A nanobody against the ATP synthase epsilon chain

A glutamate sits on a beta strand of the ATP synthase epsilon chain from Lactobacillales, its charge next to a methionine and a phenylalanine. That strand, with neighbouring strands and loops, was the site for a 112-residue nanobody. Every structure and verdict here came from prediction, and no affinity was measured.

The target sequence: MADNSNTLTVNIVTPDGLVYDHHATMVIVRSVDGDLGIMANHEPIVTPLQIGEVHVRRIDNPGHEDLIAVNGGFMEVSDNVASIVADSAERERDIDLSRAQAARDRAEKEIQAAQSQHDSDELQRAQIALQRAINRINVKNGR

The starting nanobody: EVQLVESGGGLVQAGGSLRLSCVASGIDFSLYYMAWYRQPPGNERDWVATIVRRITKYADSVKGRFTVSRDNAKNTLYLQMNSLEPEDTATYYCWDIMRNIWGQGTLVTVSS

Predicted structure:
């Protein structure tokens, strides 16, 4: 039985499975209403998340934050568990920077093509893809 | 050990409904981190729905037609499937995400 009176469990789930599962003192997310920090004994909340970084301060590694690129989703907090259900997510150490940069370059070309063809649906899709690629690049480079 | 057993599959006409069940057995089981997948004949498994604590998410192809729910008292996960289309024909699996345990599947066939 874990003593979770001052301990937060943070897990991140995507359609591809479990991306992250650790005990933490704090998790910081980019909510649609701004940055939100969660510690143990926070009141229950469900909030949508923007494309952005998630920072986790682990109990077992003080002075260090794990960084995770989270590309949209929701966070639910209750009973000292913070669960993030994301469209996609990658930990900093699992991000391939070259692949993220290629995705950015590809999205930029798709934006230019969609603009010249006046294809507003493709433009929107390409802009979201660019945001997600930049998020991965920022997580990998923002140490 | 936790075991997952799906049931409720069968033959249904397009426009019909089915409710799939996934019964979990084992010590200290909970259904808080669960998903449904399906495998159409000759194809790879496709994600259908996820339920994580109070959050539910659905694949675009099933939004508004399928609903995932759970009954912890019965150790059962449900997938209510409405307005079924022939493209929904597949073997449906439940998945315990945290334990990485899959059920054996239940076949759904939707006739046109």
């Amino acid at each position: 039985m874990a003593d979770n009176s001052n301990t937060l469990t943070v897990n991140i789930v995507t359609p591809d499975g479990l991306v992250y599962d650790h005990h933490a003192t704090m998790v910081i997310v980019r909510s649609v209403d701004g940055d939100l920090g969660i510690m143990a004994n926070h009141e229950p909340i469900v909030t949508p998340l923007q494309i952005g970084e998630v920072h986790v301060r682990r109990i077992d590694n003080p002075g260090h934050e794990d960084l995770i690129a989270v590309n949209g989703g929701f966070m639910e907090v209750s009973d000292n568990v913070a669960s993030i259900v994301a469209d996609s997510a990658e930990r900093e150490r699992d991000i391939d920077l070259s692949r993220a940069q290629a995705a950015r370059d590809r999205a930029e070309k798709e934006i230019q093509a969609a603009q010249s063809q006046h294809d507003s649906d493709e433009l929107q899709r390409a802009q979201i893809a660019l945001q997600r690629a930049i998020n991965r690049i920022n997580v990998k480079n923002g140490r | 050990e936790v075991q997952l057993v799906e049931s409720g599959g069968g033959l249904v006409q397009a426009g019909g409904s089915l409710r799939l069940s996934c019964v979990a057995s084992g010590i200290d089981f909970s259904l808080y981190y669960m998903a449904w997948y399906r495998q159409p004949p000759g194809n790879e498994r496709d994600w259908v729905a996820t339920i994580v604590r109070r959050i539910t998410k659905y694949a675009d192809s099933v939004k508004g037609r399928f609903t995932v729910s759970r009954d912890n008292a019965k150790n059962t996960l449900y997938l209510q499937m409405n307005s079924l289309e022939p493209e929904d024909t597949a073997t449906y699996y439940c998945w315990d995400i945290m334990r990485n345990i899959w059920g054996q599947g239940t076949l759904v066939t939707v006739s046109s």

Residues are numbered sequentially along each chain, rather than by an antibody scheme. Each trial edited the running best and was compared with it.

The first trial was Y33L/V52F/R54Y. The nanobody's Y33, in CDR1, hydrogen-bonded to target N11 and S83. In CDR2, V52 lay against target V13 and V85, and R54 formed a salt bridge with the glutamate, E76. The variant was a far poorer predicted binder, with no reliable pose. Lost polar bonds or crowding might have been responsible, but the three edits could not be separated.

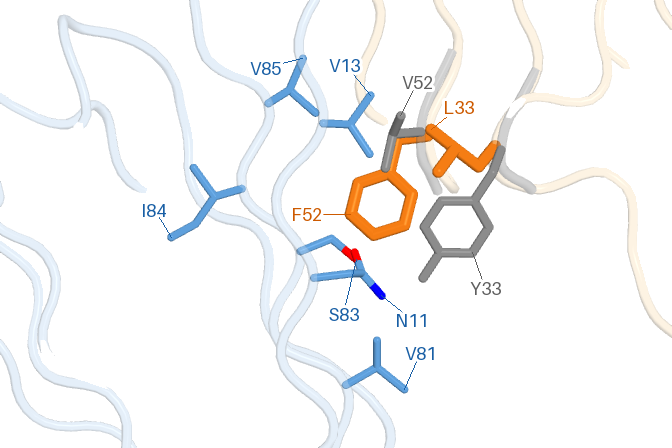
Y33L and V52F laid onto the earlier pose near target N11, V13 and V85, with old side chains gray, new ones orange and target residues blue. In every panel, a dashed line is a polar contact in that particular model; some don't hold up in repeat predictions, and the text doesn't count them.

Next came I55L, at a CDR2 isoleucine resting on target F74, M75, E76 and V85. This was a better predicted binder and became the running best. Leucine kept those partners, while the nanobody's R54 gained a backbone hydrogen bond to E76 and its K57 packed against target D87. Moving the side chain's branch point perhaps let the loop settle closer.

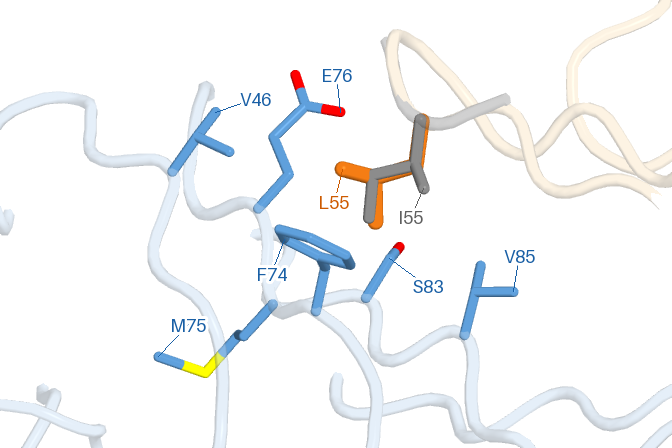
I55L with target F74, M75, E76 and V85.

R53S shortened a CDR2 arginine that touched target V81, formed a salt bridge with E76 and hydrogen-bonded to S78. By the score, it was far inferior. No dependable pose emerged, probably because serine lacked both the reach and the charge to tie those residues together.

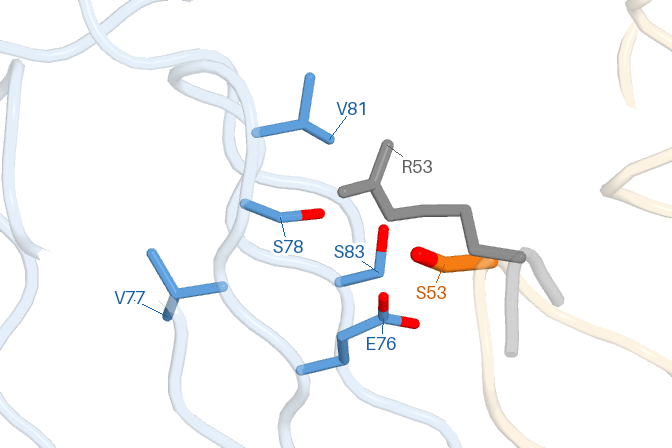
R53S laid onto the earlier pose beside target E76, S78 and V81.

L55F put an aromatic ring where leucine met target F74, M75, E76 and V85. The result was a much poorer predicted binder that could not be placed with confidence. Although hydrophobic, the ring was probably too bulky or rigid for the space.

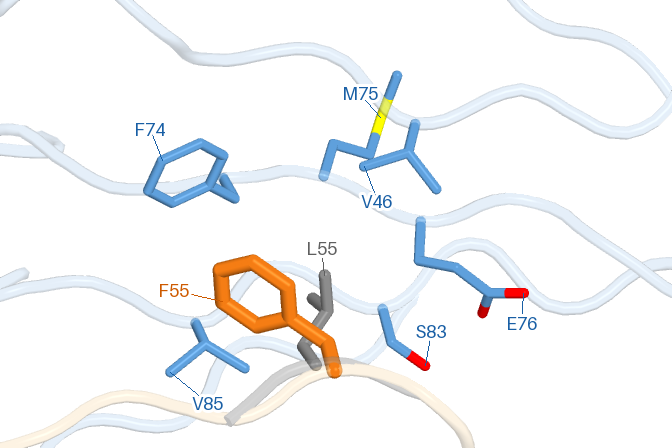
L55F among target F74, M75, E76 and V85.

In CDR3, M98K replaced a methionine lying against target L18. It proved superior by the score and was carried forward. The lysine formed a salt bridge with target D21, which apparently outweighed losing both the L18 contact and the bond from the nanobody's Y33 to S83.

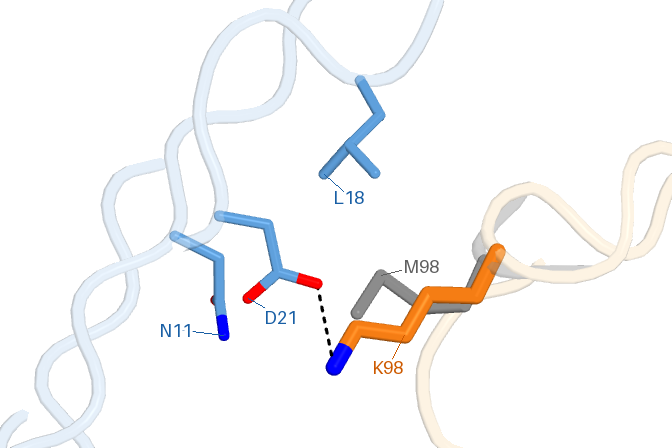
M98K near target L18 and D21.

R53Q exchanged the arginine contacting target E76, S78 and V81 for a neutral amide. Predicted binding was far poorer. Glutamine still touched E76 and hydrogen-bonded to S78 and S83, but the salt bridge and V81 packing were gone, suggesting that hydrogen bonds alone were insufficient.

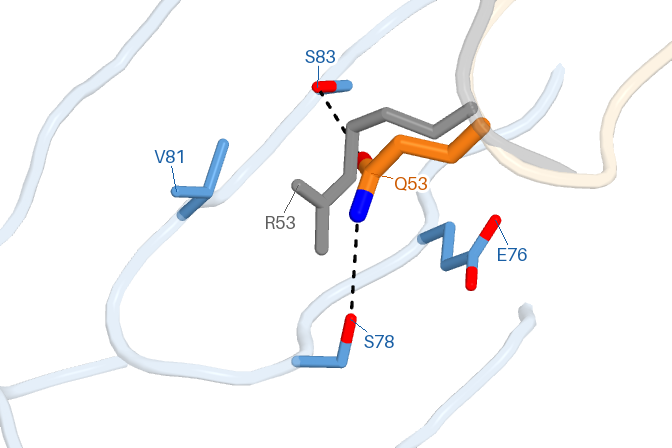
R53Q with target E76, S78, V81 and S83.

V52T swapped a methyl for a hydroxyl on the valine facing target V13 and V85. The design was far inferior by the score and had no convincing pose. Since the shape hardly changed, the likely cost was a polar group against a greasy surface.

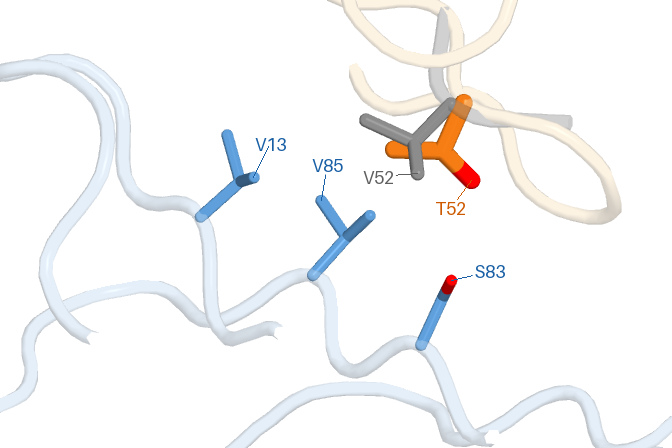
V52T laid onto the earlier pose against target V13 and V85.

The following trial combined D28N/R54S/N100D. The nanobody's D28 and N100 had no lasting target contact, whereas R54 met E76 through packing, a salt bridge and a backbone hydrogen bond. This better predicted binder became the running best, with all three edits. S54 kept the backbone bond and hydrogen-bonded to E76 through its side chain, while N28 and D100 stayed clear of the target. The salt bridge at 54 was evidently dispensable here, though no single edit could be credited.

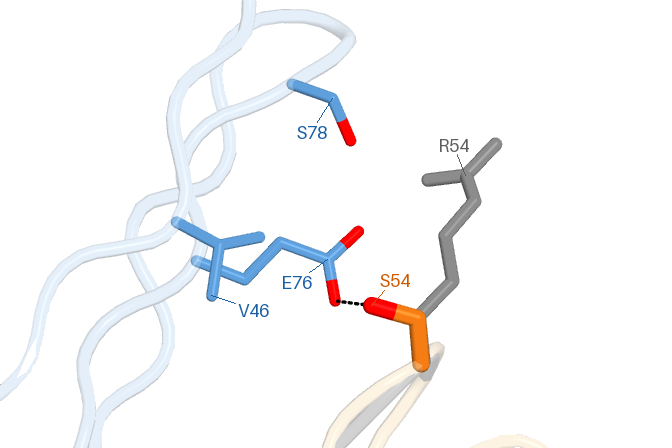
R54S beside target E76 and S78.

L55N introduced a small amide in place of the leucine on target F74, M75, E76 and V85. It made a far poorer predicted binder. Asparagine hydrogen-bonded to E76 and touched V85, and the nanobody's Y33 regained S83. However, packing on F74 and M75 disappeared, as did the salt bridge from binder R53. Polar bonds seemed a poor substitute for covering this patch.

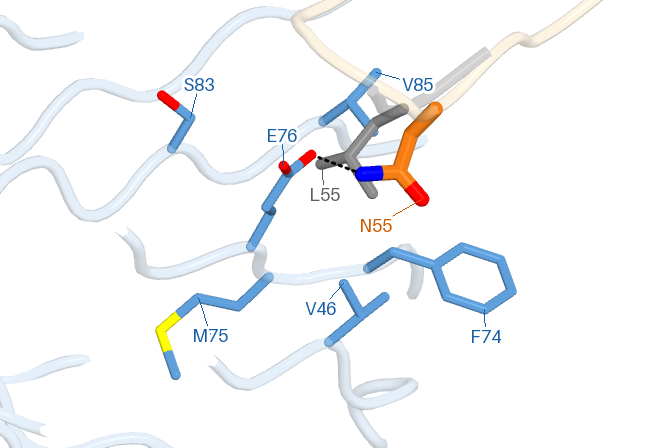
L55N with target F74, M75, E76 and V85.

Y33R changed the tyrosine that packed against and hydrogen-bonded to target N11. The score placed it far below the running best, and its pose was uncertain. Arginine can donate hydrogen bonds, but a flexible, charged chain may not have replaced the flat ring.

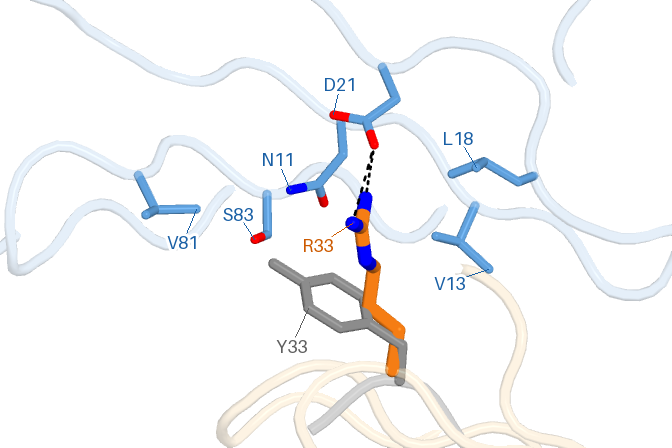
Y33R near target N11, V13 and D21.

Y33N tried a shorter residue at the same contact with target N11. This too was a much poorer predicted binder. Asparagine held no consistent contact, and the nanobody's R53 lost its E76 packing and the hydrogen bonds it by then made to S83 and the V81 backbone. The tyrosine may therefore have helped position CDR2 as well.

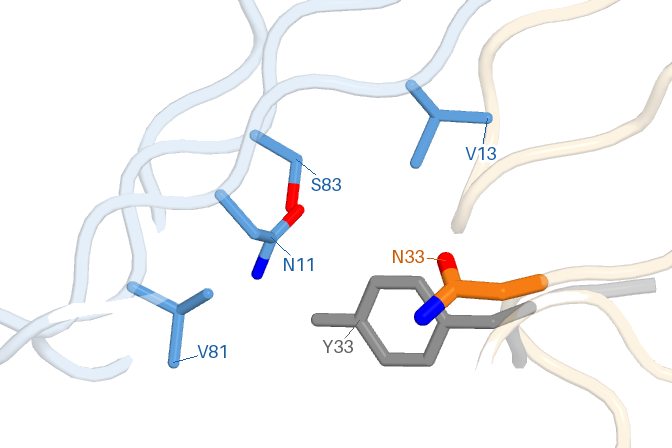
Y33N near target N11, V81 and S83.

K98N removed the lysine paired with target D21. The variant was markedly inferior by the score. Asparagine only grazed L18, and the return of the bond from binder Y33 to S83 did not compensate. It seemingly offered neither lysine's charge nor methionine's packing.

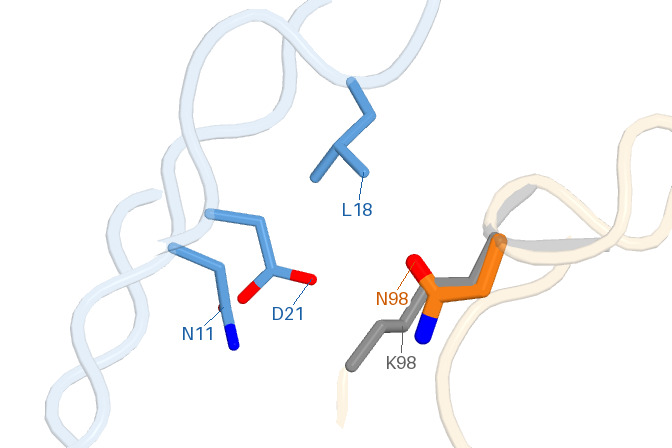
K98N near target L18 and D21.

Y33F/R53T/K98M altered the tyrosine on target N11, the arginine spanning E76, S78, V81 and S83, and the lysine on D21. The outcome was a far poorer predicted binder without a trustworthy pose. A hydroxyl and both positive charges went together, so the cost of each remained unknown.

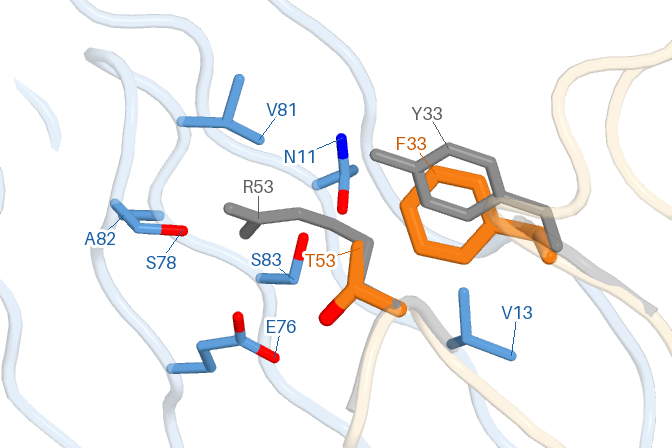
Y33F and R53T laid onto the earlier pose near target N11, E76, S78 and S83.

R53S was then tried in the newer background, where the arginine contacted target E76, S78, V81 and S83. Again it was far inferior by the score. This time there was a pose, with binder Y33 bonding to S83, but serine hydrogen-bonded only to E76. That reinforced the inference that this position needed length and charge.

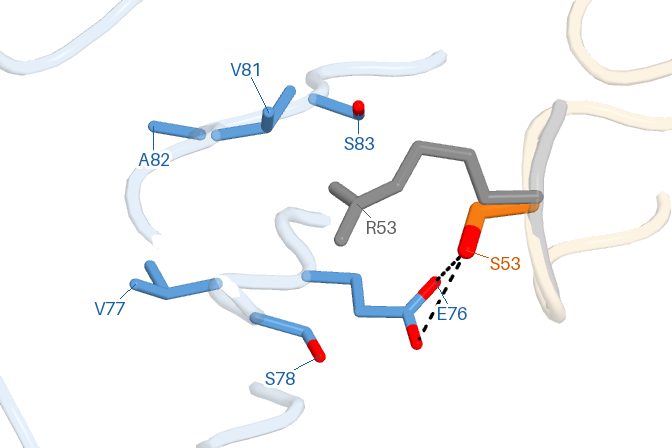
R53S with target E76, S78, V81 and S83.

T50I changed a CDR2 threonine that just brushed target V13 and V85. It was a comparable predicted binder, so the running best stayed. Isoleucine packed against target P15 while the nanobody's W95 lost contact with D16, perhaps an even trade.

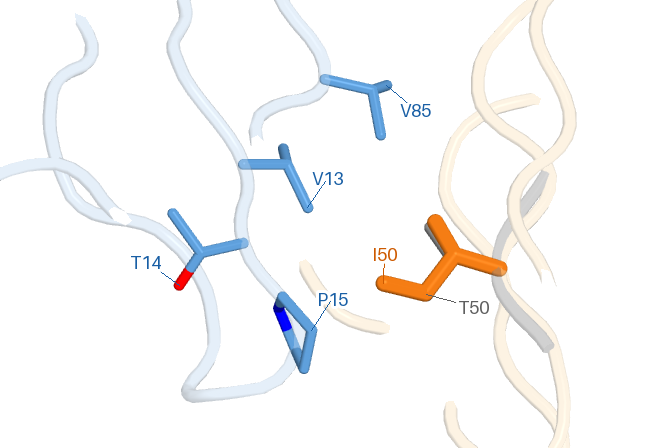
T50I near target V13, P15 and V85.

L55Q placed a glutamine where leucine covered target F74, M75, E76 and V85. It was inferior by the score, though less severely than L55N. Glutamine retained all but M75 and hydrogen-bonded to the S83 backbone. Elsewhere, binder R53 lost its salt bridge and binder K57 its packing on target A86. The longer chain probably preserved some of the coverage that asparagine had lost.

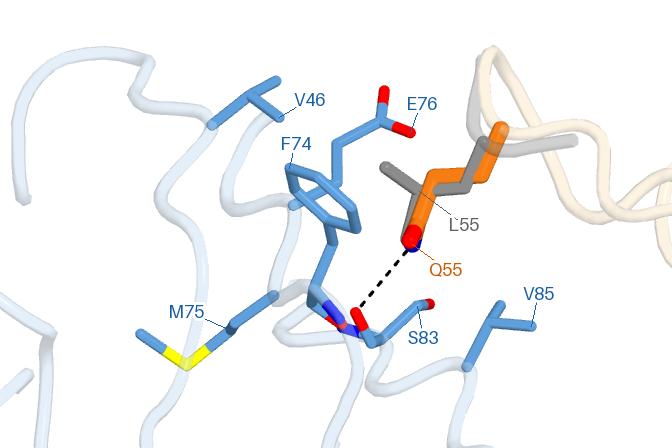
L55Q with target F74, M75, E76, S83 and V85.

K57Y replaced a CDR2 lysine that lay along target V85, A86 and D87 and formed a salt bridge with D87. The variant was a far poorer predicted binder, with no settled pose. Losing the charge, adding a bulky ring, or both could have explained it.

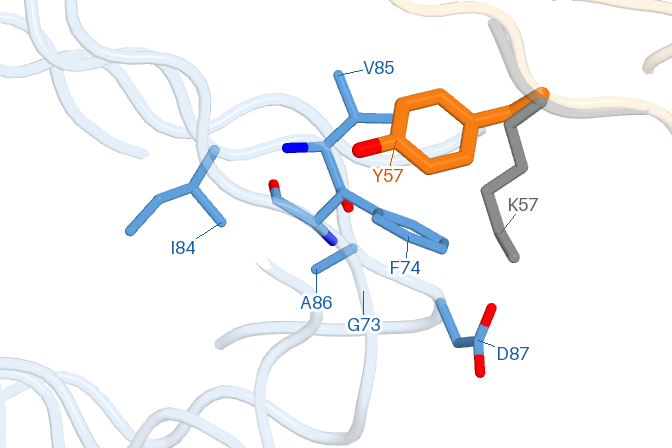
K57Y laid onto the earlier pose beside target V85, A86 and D87.

The overall best carried I55L, M98K and D28N/R54S/N100D. It was a far better predicted binder than the start, with a confidently modelled interface.

Its sequence: EVQLVESGGGLVQAGGSLRLSCVASGINFSLYYMAWYRQPPGNERDWVATIVRSLTKYADSVKGRFTVSRDNAKNTLYLQMNSLEPEDTATYYCWDIKRDIWGQGTLVTVSS

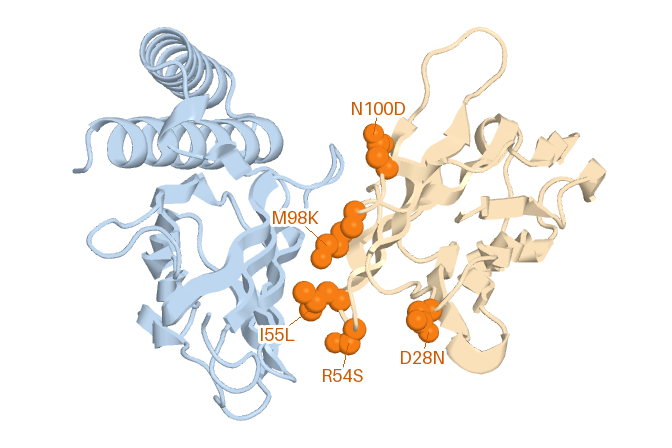
The final complex, with the target pale blue, the nanobody pale orange and side chains differing from the start as orange spheres.

For this target, the predictions favored an aliphatic core flanked by well-placed positive charges. On the nanobody, that meant valine at 52 against target V13 and V85, and leucine at 55 over F74, M75, E76 and V85. Around them, they favored arginine at 53 for target E76 and its neighbouring strand, lysine at 57 for D87, lysine at 98 for D21, and tyrosine at 33 against N11. Serine sufficed at 54, and 50 accepted threonine or isoleucine. The nanobody's Y37, W47, W95 and I97 met the target loop from P15 to L18, but were never varied. The predictions argued against polar residues at 52 or 55, rings at 55 or 57, arginine or asparagine at 33, and short or neutral polar replacements at 53 and 98, even when those brought new hydrogen bonds.